A tryptophan on a loop of the target, an AAA domain-containing protein from Bacillota, presents its broad indole ring to two helices of a 93-residue minibinder.

Target sequence: MNYFVEGLQGSGKSTLVDKLSKLKTDCCTVKEGDYSQIELAWCAYMDEQTYQDKLNTYPDMKDIIEANTYKENDKRIVCYTKIRTDNRDFYKDLEQYEIYNGRVSYEDFKQIVFTRLKAWNQDNMIYECSLFQNIVEDMILYRCASDDEIIDFYKSIRETLSDKDYHVFYLKADDIVGNLNVIRKERSDDKGNEIWFPLMIDYFDNSPYAKEKGLKGEDALIGHFIHRQELELKICKEIFPDKCTVISSKNYSDDELSE

Starting binder: GRNRPFTSDDVHDLVMKYLRDFPDRGFIKPLLALFYAMADISELKSDEDLEDYKEKVIDNLDDYFEDYSDVVKEAVRNVIKAVVEGMIKMLRQ

Folding the sequences together gives this model.
Amino acid sequence: MNYFVEGLQGSGKSTLVDKLSKLKTDCCTVKEGDYSQIELAWCAYMDEQTYQDKLNTYPDMKDIIEANTYKENDKRIVCYTKIRTDNRDFYKDLEQYEIYNGRVSYEDFKQIVFTRLKAWNQDNMIYECSLFQNIVEDMILYRCASDDEIIDFYKSIRETLSDKDYHVFYLKADDIVGNLNVIRKERSDDKGNEIWFPLMIDYFDNSPYAKEKGLKGEDALIGHFIHRQELELKICKEIFPDKCTVISSKNYSDDELSE
Amino acid sequence: GRNRPFTSDDVHDLVMKYLRDFPDRGFIKPLLALFYAMADISELKSDEDLEDYKEKVIDNLDDYFEDYSDVVKEAVRNVIKAVVEGMIKMLRQ
Repeated sequence: MNYFVEGLQGSGKSTLVDKLSKLKTDCCTVKEGDYSQIELAWCAYMDEQTYQDKLNTYPDMKDIIEANTYKENDKRIVCYTKIRTDNRDFYKDLEQYEIYNGRVSYEDFKQIVFTRLKAWNQDNMIYECSLFQNIVEDMILYRCASDDEIIDFYKSIRETLSDKDYHVFYLKADDIVGNLNVIRKERSDDKGNEIWFPLMIDYFDNSPYAKEKGLKGEDALIGHFIHRQELELKICKEIFPDKCTVISSKNYSDDELSE
Repeated sequence: GRNRPFTSDDVHDLVMKYLRDFPDRGFIKPLLALFYAMADISELKSDEDLEDYKEKVIDNLDDYFEDYSDVVKEAVRNVIKAVVEGMIKMLRQ
């Protein structure tokens, strides 16, 4: 069986992944930037010609690029963030082939998601943020998609997954502001200078969604997280009622993880 | 006490401690390149080496981040300080 761990930023998803990996000893974890049949975050997605052109552009890096590249049909997936190089032009160049943050058309984004989910044939994997967070966030913030449009997309995802063996653990934040305050402190330096939260506000403020809605700042970001959780819980209840266990963020027992 | 050389993975892991679970990581890549360019990380062996490393990374921040907002530059400056402080703590373990 495969497992998806989902919930808002700060809900404790990585802690649950670590706990599940100990309880489900036959499972392997998939982290951000690793090759995943589901998720493309931190990976370049390109056709064969583009891939060959990159090998020629970076001939001194050919072996390490090839070692971090996977083939799916006519596409090459380069896990380029796992490559340690001082060449910032390499990273900037490969980033343009990620699929998030408006880098591909909305129709191409949806087609890539469906094509890869249909071809998904792994078993005994634990995925983090792969089924909900990164797709829902892109659809809200970069595609300005309505809730109804997102729900219809997830109906199609459910149909595409009809022959797959999986379960979703959704970490519901009972106190979203409280959870955010914990992550803000954890992601601050020893003097209390914040790192993560100002970056998250800046990301939200510059999104097409925030600009279109005239939204800005901390209160607007918190409102977005409240809305995203309400939508994701609705998806769990209405589309994945038999595949999703909703558990309280940071307040759950091992008995709730028995699936 | 630490008895093995630092690696680029140690720097990566310390950066990711602060910046994981973030939806756009465009700025993280030039930050990592900046760390990797300013020293042979395996030759950082003392508190003085690490303080000099921090200064060199900070001194080159504006060149690497000239196209980024002041919000990003301030956050990156704070990450640099926190990562090097983490390396100093690892050296003393």

The tryptophan is target Trp42, met by binder Met16, Arg25 and Ile28. The binder's first helix also reaches target Arg84, and its fourth lies along target Ile195 and Leu199. Every structure and binding effect here comes from computation, with no experiment behind it. Each round is compared with the working design, the best variant so far.

Round 1 makes Phe27→Ile in the binder's second helix, where the ring rests on target Leu199. In the prediction, the mutation appears to improve binding and is kept. Ile27 only grazes that leucine, while binder Pro23 gains a backbone hydrogen bond to target Asn101 and binder Arg25 shifts from target Glu32 to Glu98. The smaller side chain may let its neighbours settle better.

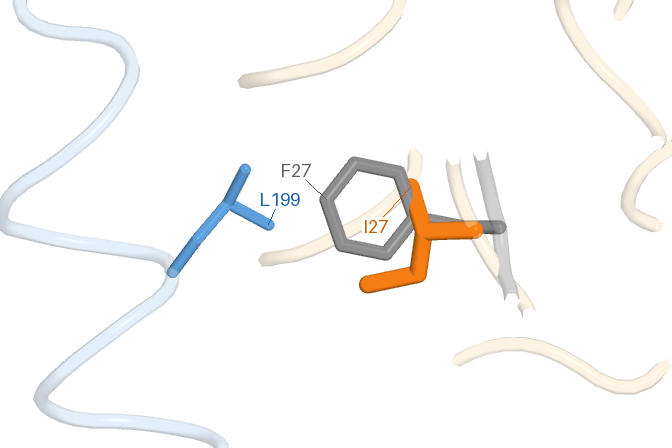
Phe27→Ile beside target Leu199, with the old side chain gray, the new one orange and the target blue. Only one of the repeated predictions is pictured each time, with dashes for its possible hydrogen bonds; the discussion ignores those that don't recur across predictions.

Round 2 combines Asp21→Asn, Phe22→Ile and Ala37→His. In the loop after the binder's first helix, Asp21 bonds with target Lys13, Glu32 and Gln133, and Phe22 covers target Leu199, Met200 and Tyr203. Second-helix Ala37 skims target Asp86. Applied to this binder, the set yields looser predicted binding and is dropped. His37 hydrogen-bonds to that aspartate, but Asn21 loses the polar links and Ile22 meets only target Trp196 and Leu199. The loop's losses probably outweigh the gain.

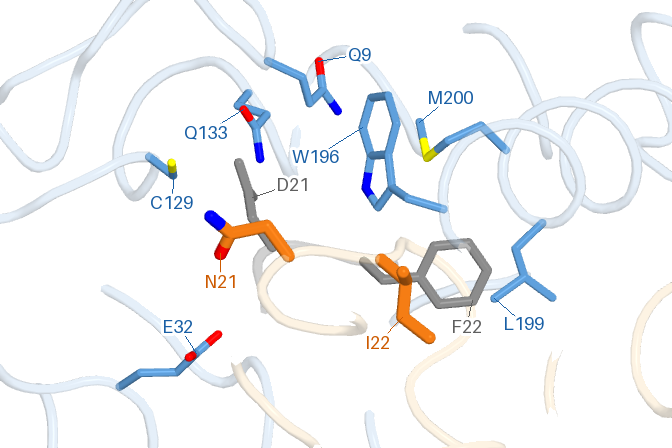
Asp21→Asn and Phe22→Ile near target Glu32, Gln133, Trp196 and Leu199.

Round 3 tries Tyr18→Lys in the first helix, where the tyrosine lies against target Arg187 and Ile195. As modelled, the mutation leaves binding as it is, so Tyr18 stays. Lysine keeps both contacts and hydrogen-bonds to the backbone of target Glu186 and Ser188. Its long carbon chain may stand in for the ring.

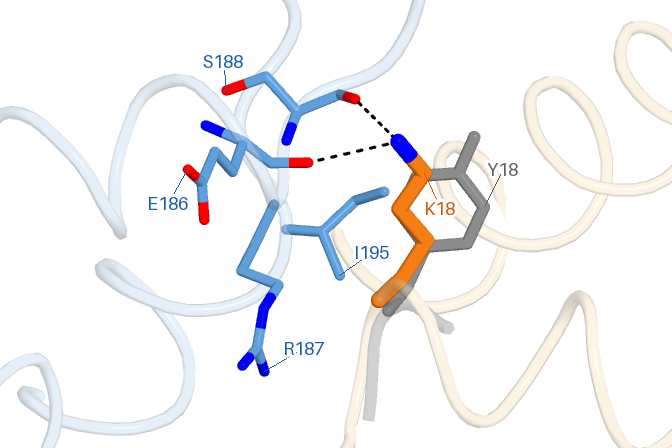
Tyr18→Lys with target Glu186, Arg187, Ser188 and Ile195.

Round 4 joins Phe22→Val with Arg25→Val and Ala33→Glu in the second helix. Binder Phe22 sits on the patch around target Met200, Arg25 on target Ala41, Trp42 and Glu98, and Ala33 on target Asp86, Arg88 and Tyr91. Computed for the trio: weaker binding, so none is kept. Val22 meets only target Trp196 and Val25 hardly reaches the target, though Glu33 bonds to the backbone of target Arg88. The valines are plausibly too short.

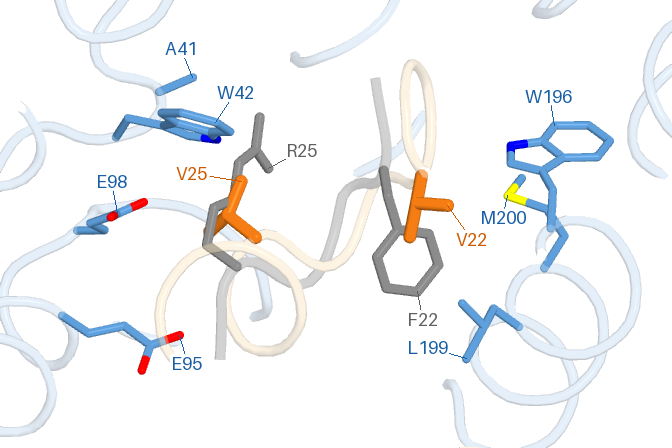
Arg25→Val and Phe22→Val near target Trp42, Glu98, Trp196 and Met200.

Round 5 brings Ser8→Lys, Phe22→Tyr and Pro30→Asn. In the binder, first-helix Ser8 touches target Arg84, Phe22 occupies its hydrophobic patch, and second-helix Pro30 has no lasting partner. The predicted binding outlook is positive, and all three carry forward. Lys8 still touches the arginine, Tyr22 holds target Leu199 and Met200, and Asn30 brushes target Arg88 and Lys92. Binder Lys29 gains a salt bridge to target Glu95. Removing proline may relax the helix, but its share cannot be separated.

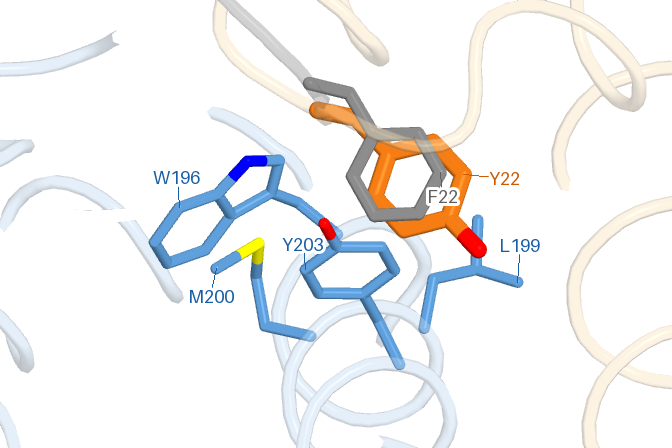
Phe22→Tyr with target Trp196, Leu199, Met200 and Tyr203.

Round 6 makes Asn78→Ile in the fourth helix, where the asparagine bonds to the backbone of target Glu194 and touches target Ile195. The mutation appears to have no effect on predicted binding and is set aside. Ile78 lies against target Asp189, Asn193 and Ile195, perhaps repaying the lost hydrogen bond with wider contact.

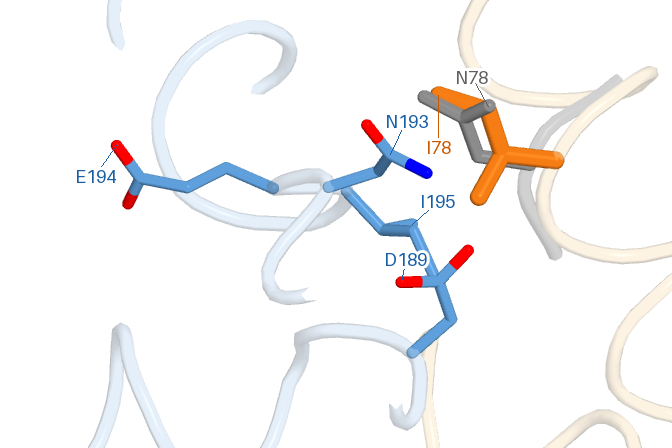
Asn78→Ile with target Asp189, Asn193, Glu194 and Ile195.

Round 7 combines Arg25→Lys, Tyr64→Gln and Glu85→Gly. Binder Arg25 rests on target Ala41 and Trp42, third-helix Tyr64 leans on target Arg88, and fourth-helix Glu85 just reaches target Asp190. Applied together, they yield a binder predicted to be looser, and are discarded. Lys25 retains only the tryptophan, Gln64 swaps packing for a hydrogen bond, and binder Pro23 loses its bond to target Asn101. Reduced packing or a helix loosened by glycine could be responsible.

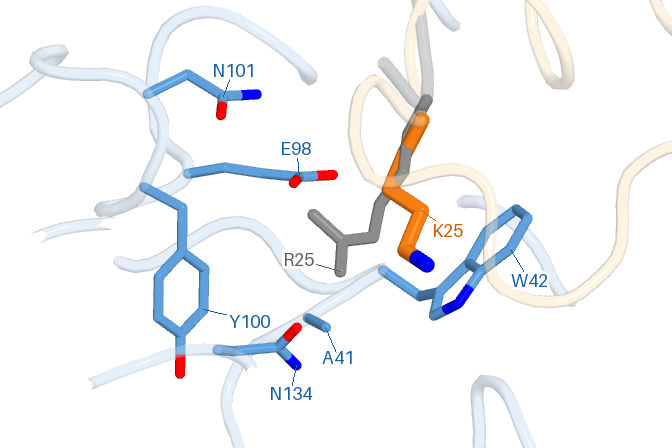
Arg25→Lys near target Ala41, Trp42 and Glu98.

Round 8 tests Pro23→Gly in the binder loop, where proline touches target Met200 and Tyr203 and bonds through its backbone to target Asn101. In the model, this mutation leaves binding about where it is, and Pro23 remains. Glycine gives up the packing but keeps the bond, suggesting that the backbone matters more here than the ring.

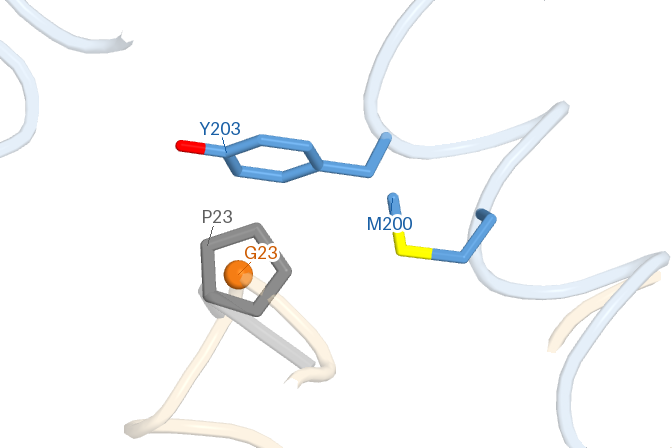
Pro23→Gly beside target Met200 and Tyr203.

Round 9 makes Tyr18→Phe, removing the hydroxyl from the ring that meets target Arg187 and Ile195. Computed for this mutation: essentially unaltered binding, so the working design stands. Phe18 preserves both contacts and adds a backbone hydrogen bond to the arginine. The hydroxyl seems dispensable.

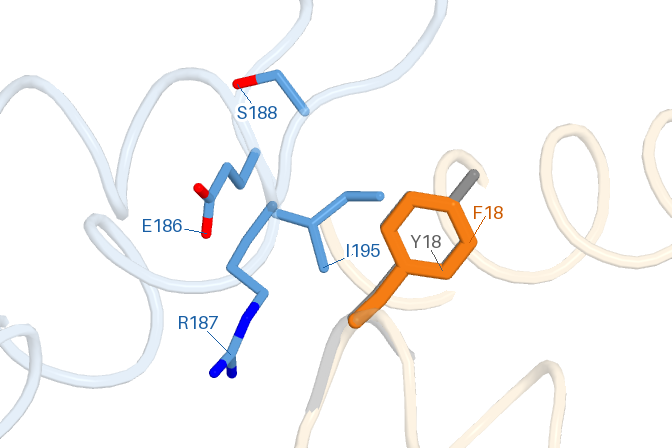
Tyr18→Phe with target Glu186, Arg187, Ser188 and Ile195.

Round 10 groups Tyr22→Val with the second-helix mutations Gly26→His and Ile28→Asn. Binder Tyr22 covers target Leu199 and Met200, the Gly26 backbone bonds to target Glu95, and Ile28 presses on target Trp42. The modelled binding outlook is negative, and the group is dropped. His26 and Asn28 keep those partners, but Val22 loses the methionine. A shortened hydrophobic anchor and a polar amide against the indole are both plausible costs.

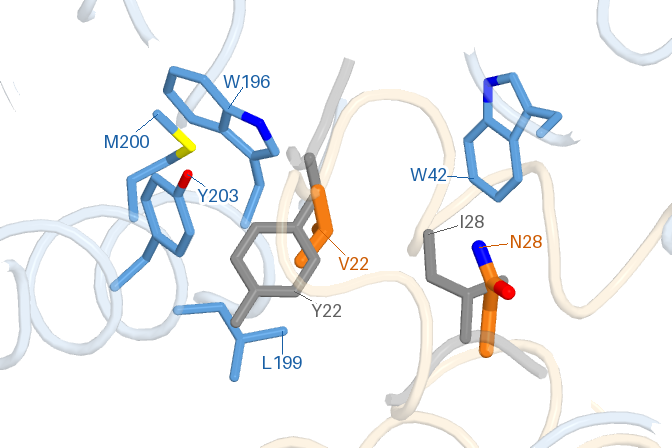
Tyr22→Val and Ile28→Asn near target Trp42, Leu199 and Met200.

Round 11 tries Asn78→Tyr, again replacing the amide beside target Glu194 and Ile195. It appears to make no real difference to computed binding and is not adopted. Tyr78 loses the hydrogen bond and lies on target Asn193 and Ile195. As with isoleucine, packing may compensate.

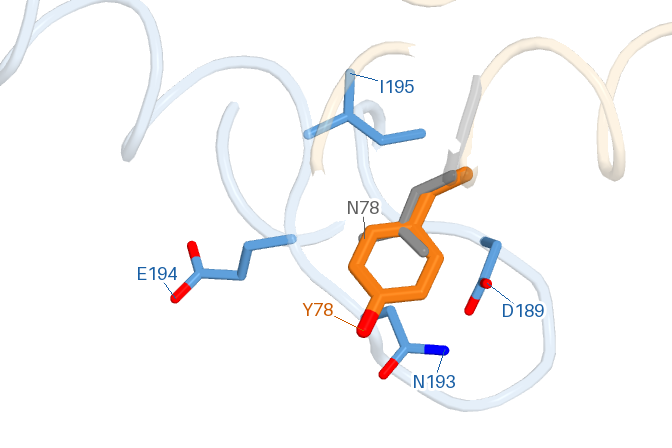
Asn78→Tyr with target Asp189, Asn193, Glu194 and Ile195.

Round 12 combines Arg25→His, Val72→Thr and Val79→Ala. Binder Arg25 contacts target Ala41 and Trp42, while the fourth-helix valines touch target Leu199 and Ile195, respectively. Applied to this binder, the set yields a predicted equal of the working design and is not kept. All those contacts survive. His25 adds hydrogen bonds to target Glu98 and the Trp42 backbone, and Thr72 bonds to target Asp202. The flat, polar imidazole may substitute for arginine's guanidinium group.

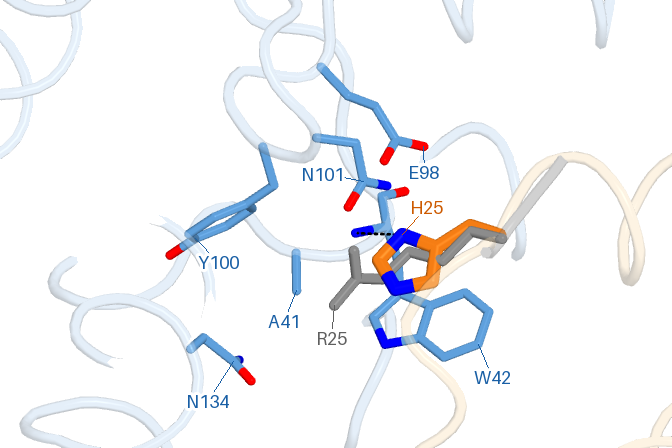
Arg25→His near target Ala41, Trp42 and Glu98.

Round 13 makes Glu85→Ser, where the binder's glutamate has only glancing contact with target Asp190. By prediction, the mutation leaves binding much the same, and Glu85 stays. Serine is similarly peripheral, so there is probably little interaction to gain or lose.

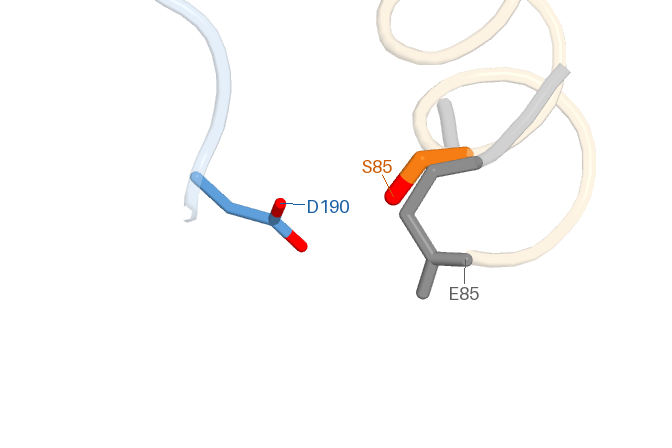
Glu85→Ser beside target Asp190.

Round 14 brings Tyr22→Phe, Lys29→Asn and Val79→Ala. Binder Tyr22 sits on target Leu199 and Met200, and Val79 on target Ile195. Second-helix Lys29 reaches among target Trp42, Tyr80, Thr81 and Tyr91, forming salt bridges with target Glu95 and Glu98. Computed for these mutations: tighter binding, and all are kept. Phe22 and Ala79 hold the same partners. Asn29 gives up the salt bridges but hydrogen-bonds to target Tyr80 and Glu95, while binder Asp21 regains bonds to target Glu32 and Gln133. A compact amide may be easier to bury here than a charge, though no variant isolates it.

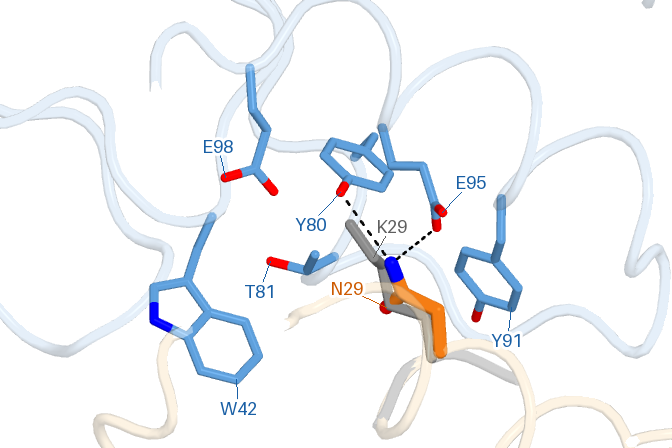
Lys29→Asn among target Trp42, Tyr80, Thr81, Tyr91, Glu95 and Glu98.

The round 14 design is the best of the series, with predicted binding far better than the start and a confidently modelled interface. It carries Ser8→Lys, Phe27→Ile, Lys29→Asn, Pro30→Asn and Val79→Ala.

Final binder: GRNRPFTKDDVHDLVMKYLRDFPDRGIINNLLALFYAMADISELKSDEDLEDYKEKVIDNLDDYFEDYSDVVKEAVRNAIKAVVEGMIKMLRQ

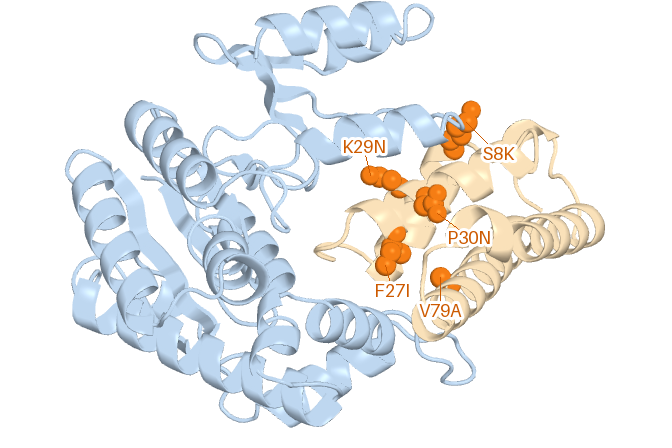
The final complex, with the target pale blue, the binder pale orange and side chains that differ from the start as orange spheres.

The predictions favor an aromatic ring, phenylalanine or tyrosine, at binder position 22 against target Leu199 and Met200. Nearby at position 27 they prefer isoleucine to phenylalanine, the only gain traced to a single mutation. Around target Trp42, the favored binders have arginine or histidine at 25 and a hydrophobic isoleucine at 28. The best also has asparagine at 29, bonding to target Tyr80 and Glu95, and asparagine in place of proline at 30.

Binder Asp21 supplies polar contacts in the loop, and small side chains at 72, 75 and 79 line target Ile195 and Leu199. Binder Asp9, His12 and Tyr36 surround target Arg84, though their importance is untested. Binder positions 18, 23, 78 and 85 tolerate the single mutations tried, and extra hydrogen bonds do not by themselves improve predicted binding.

The clearest thing to avoid is valine or isoleucine at binder position 22. The predictions also disfavor the sets that put valine or lysine at 25, asparagine at 21 or 28, or glycine in the fourth helix, although each of these warnings rests on mutations made in combination.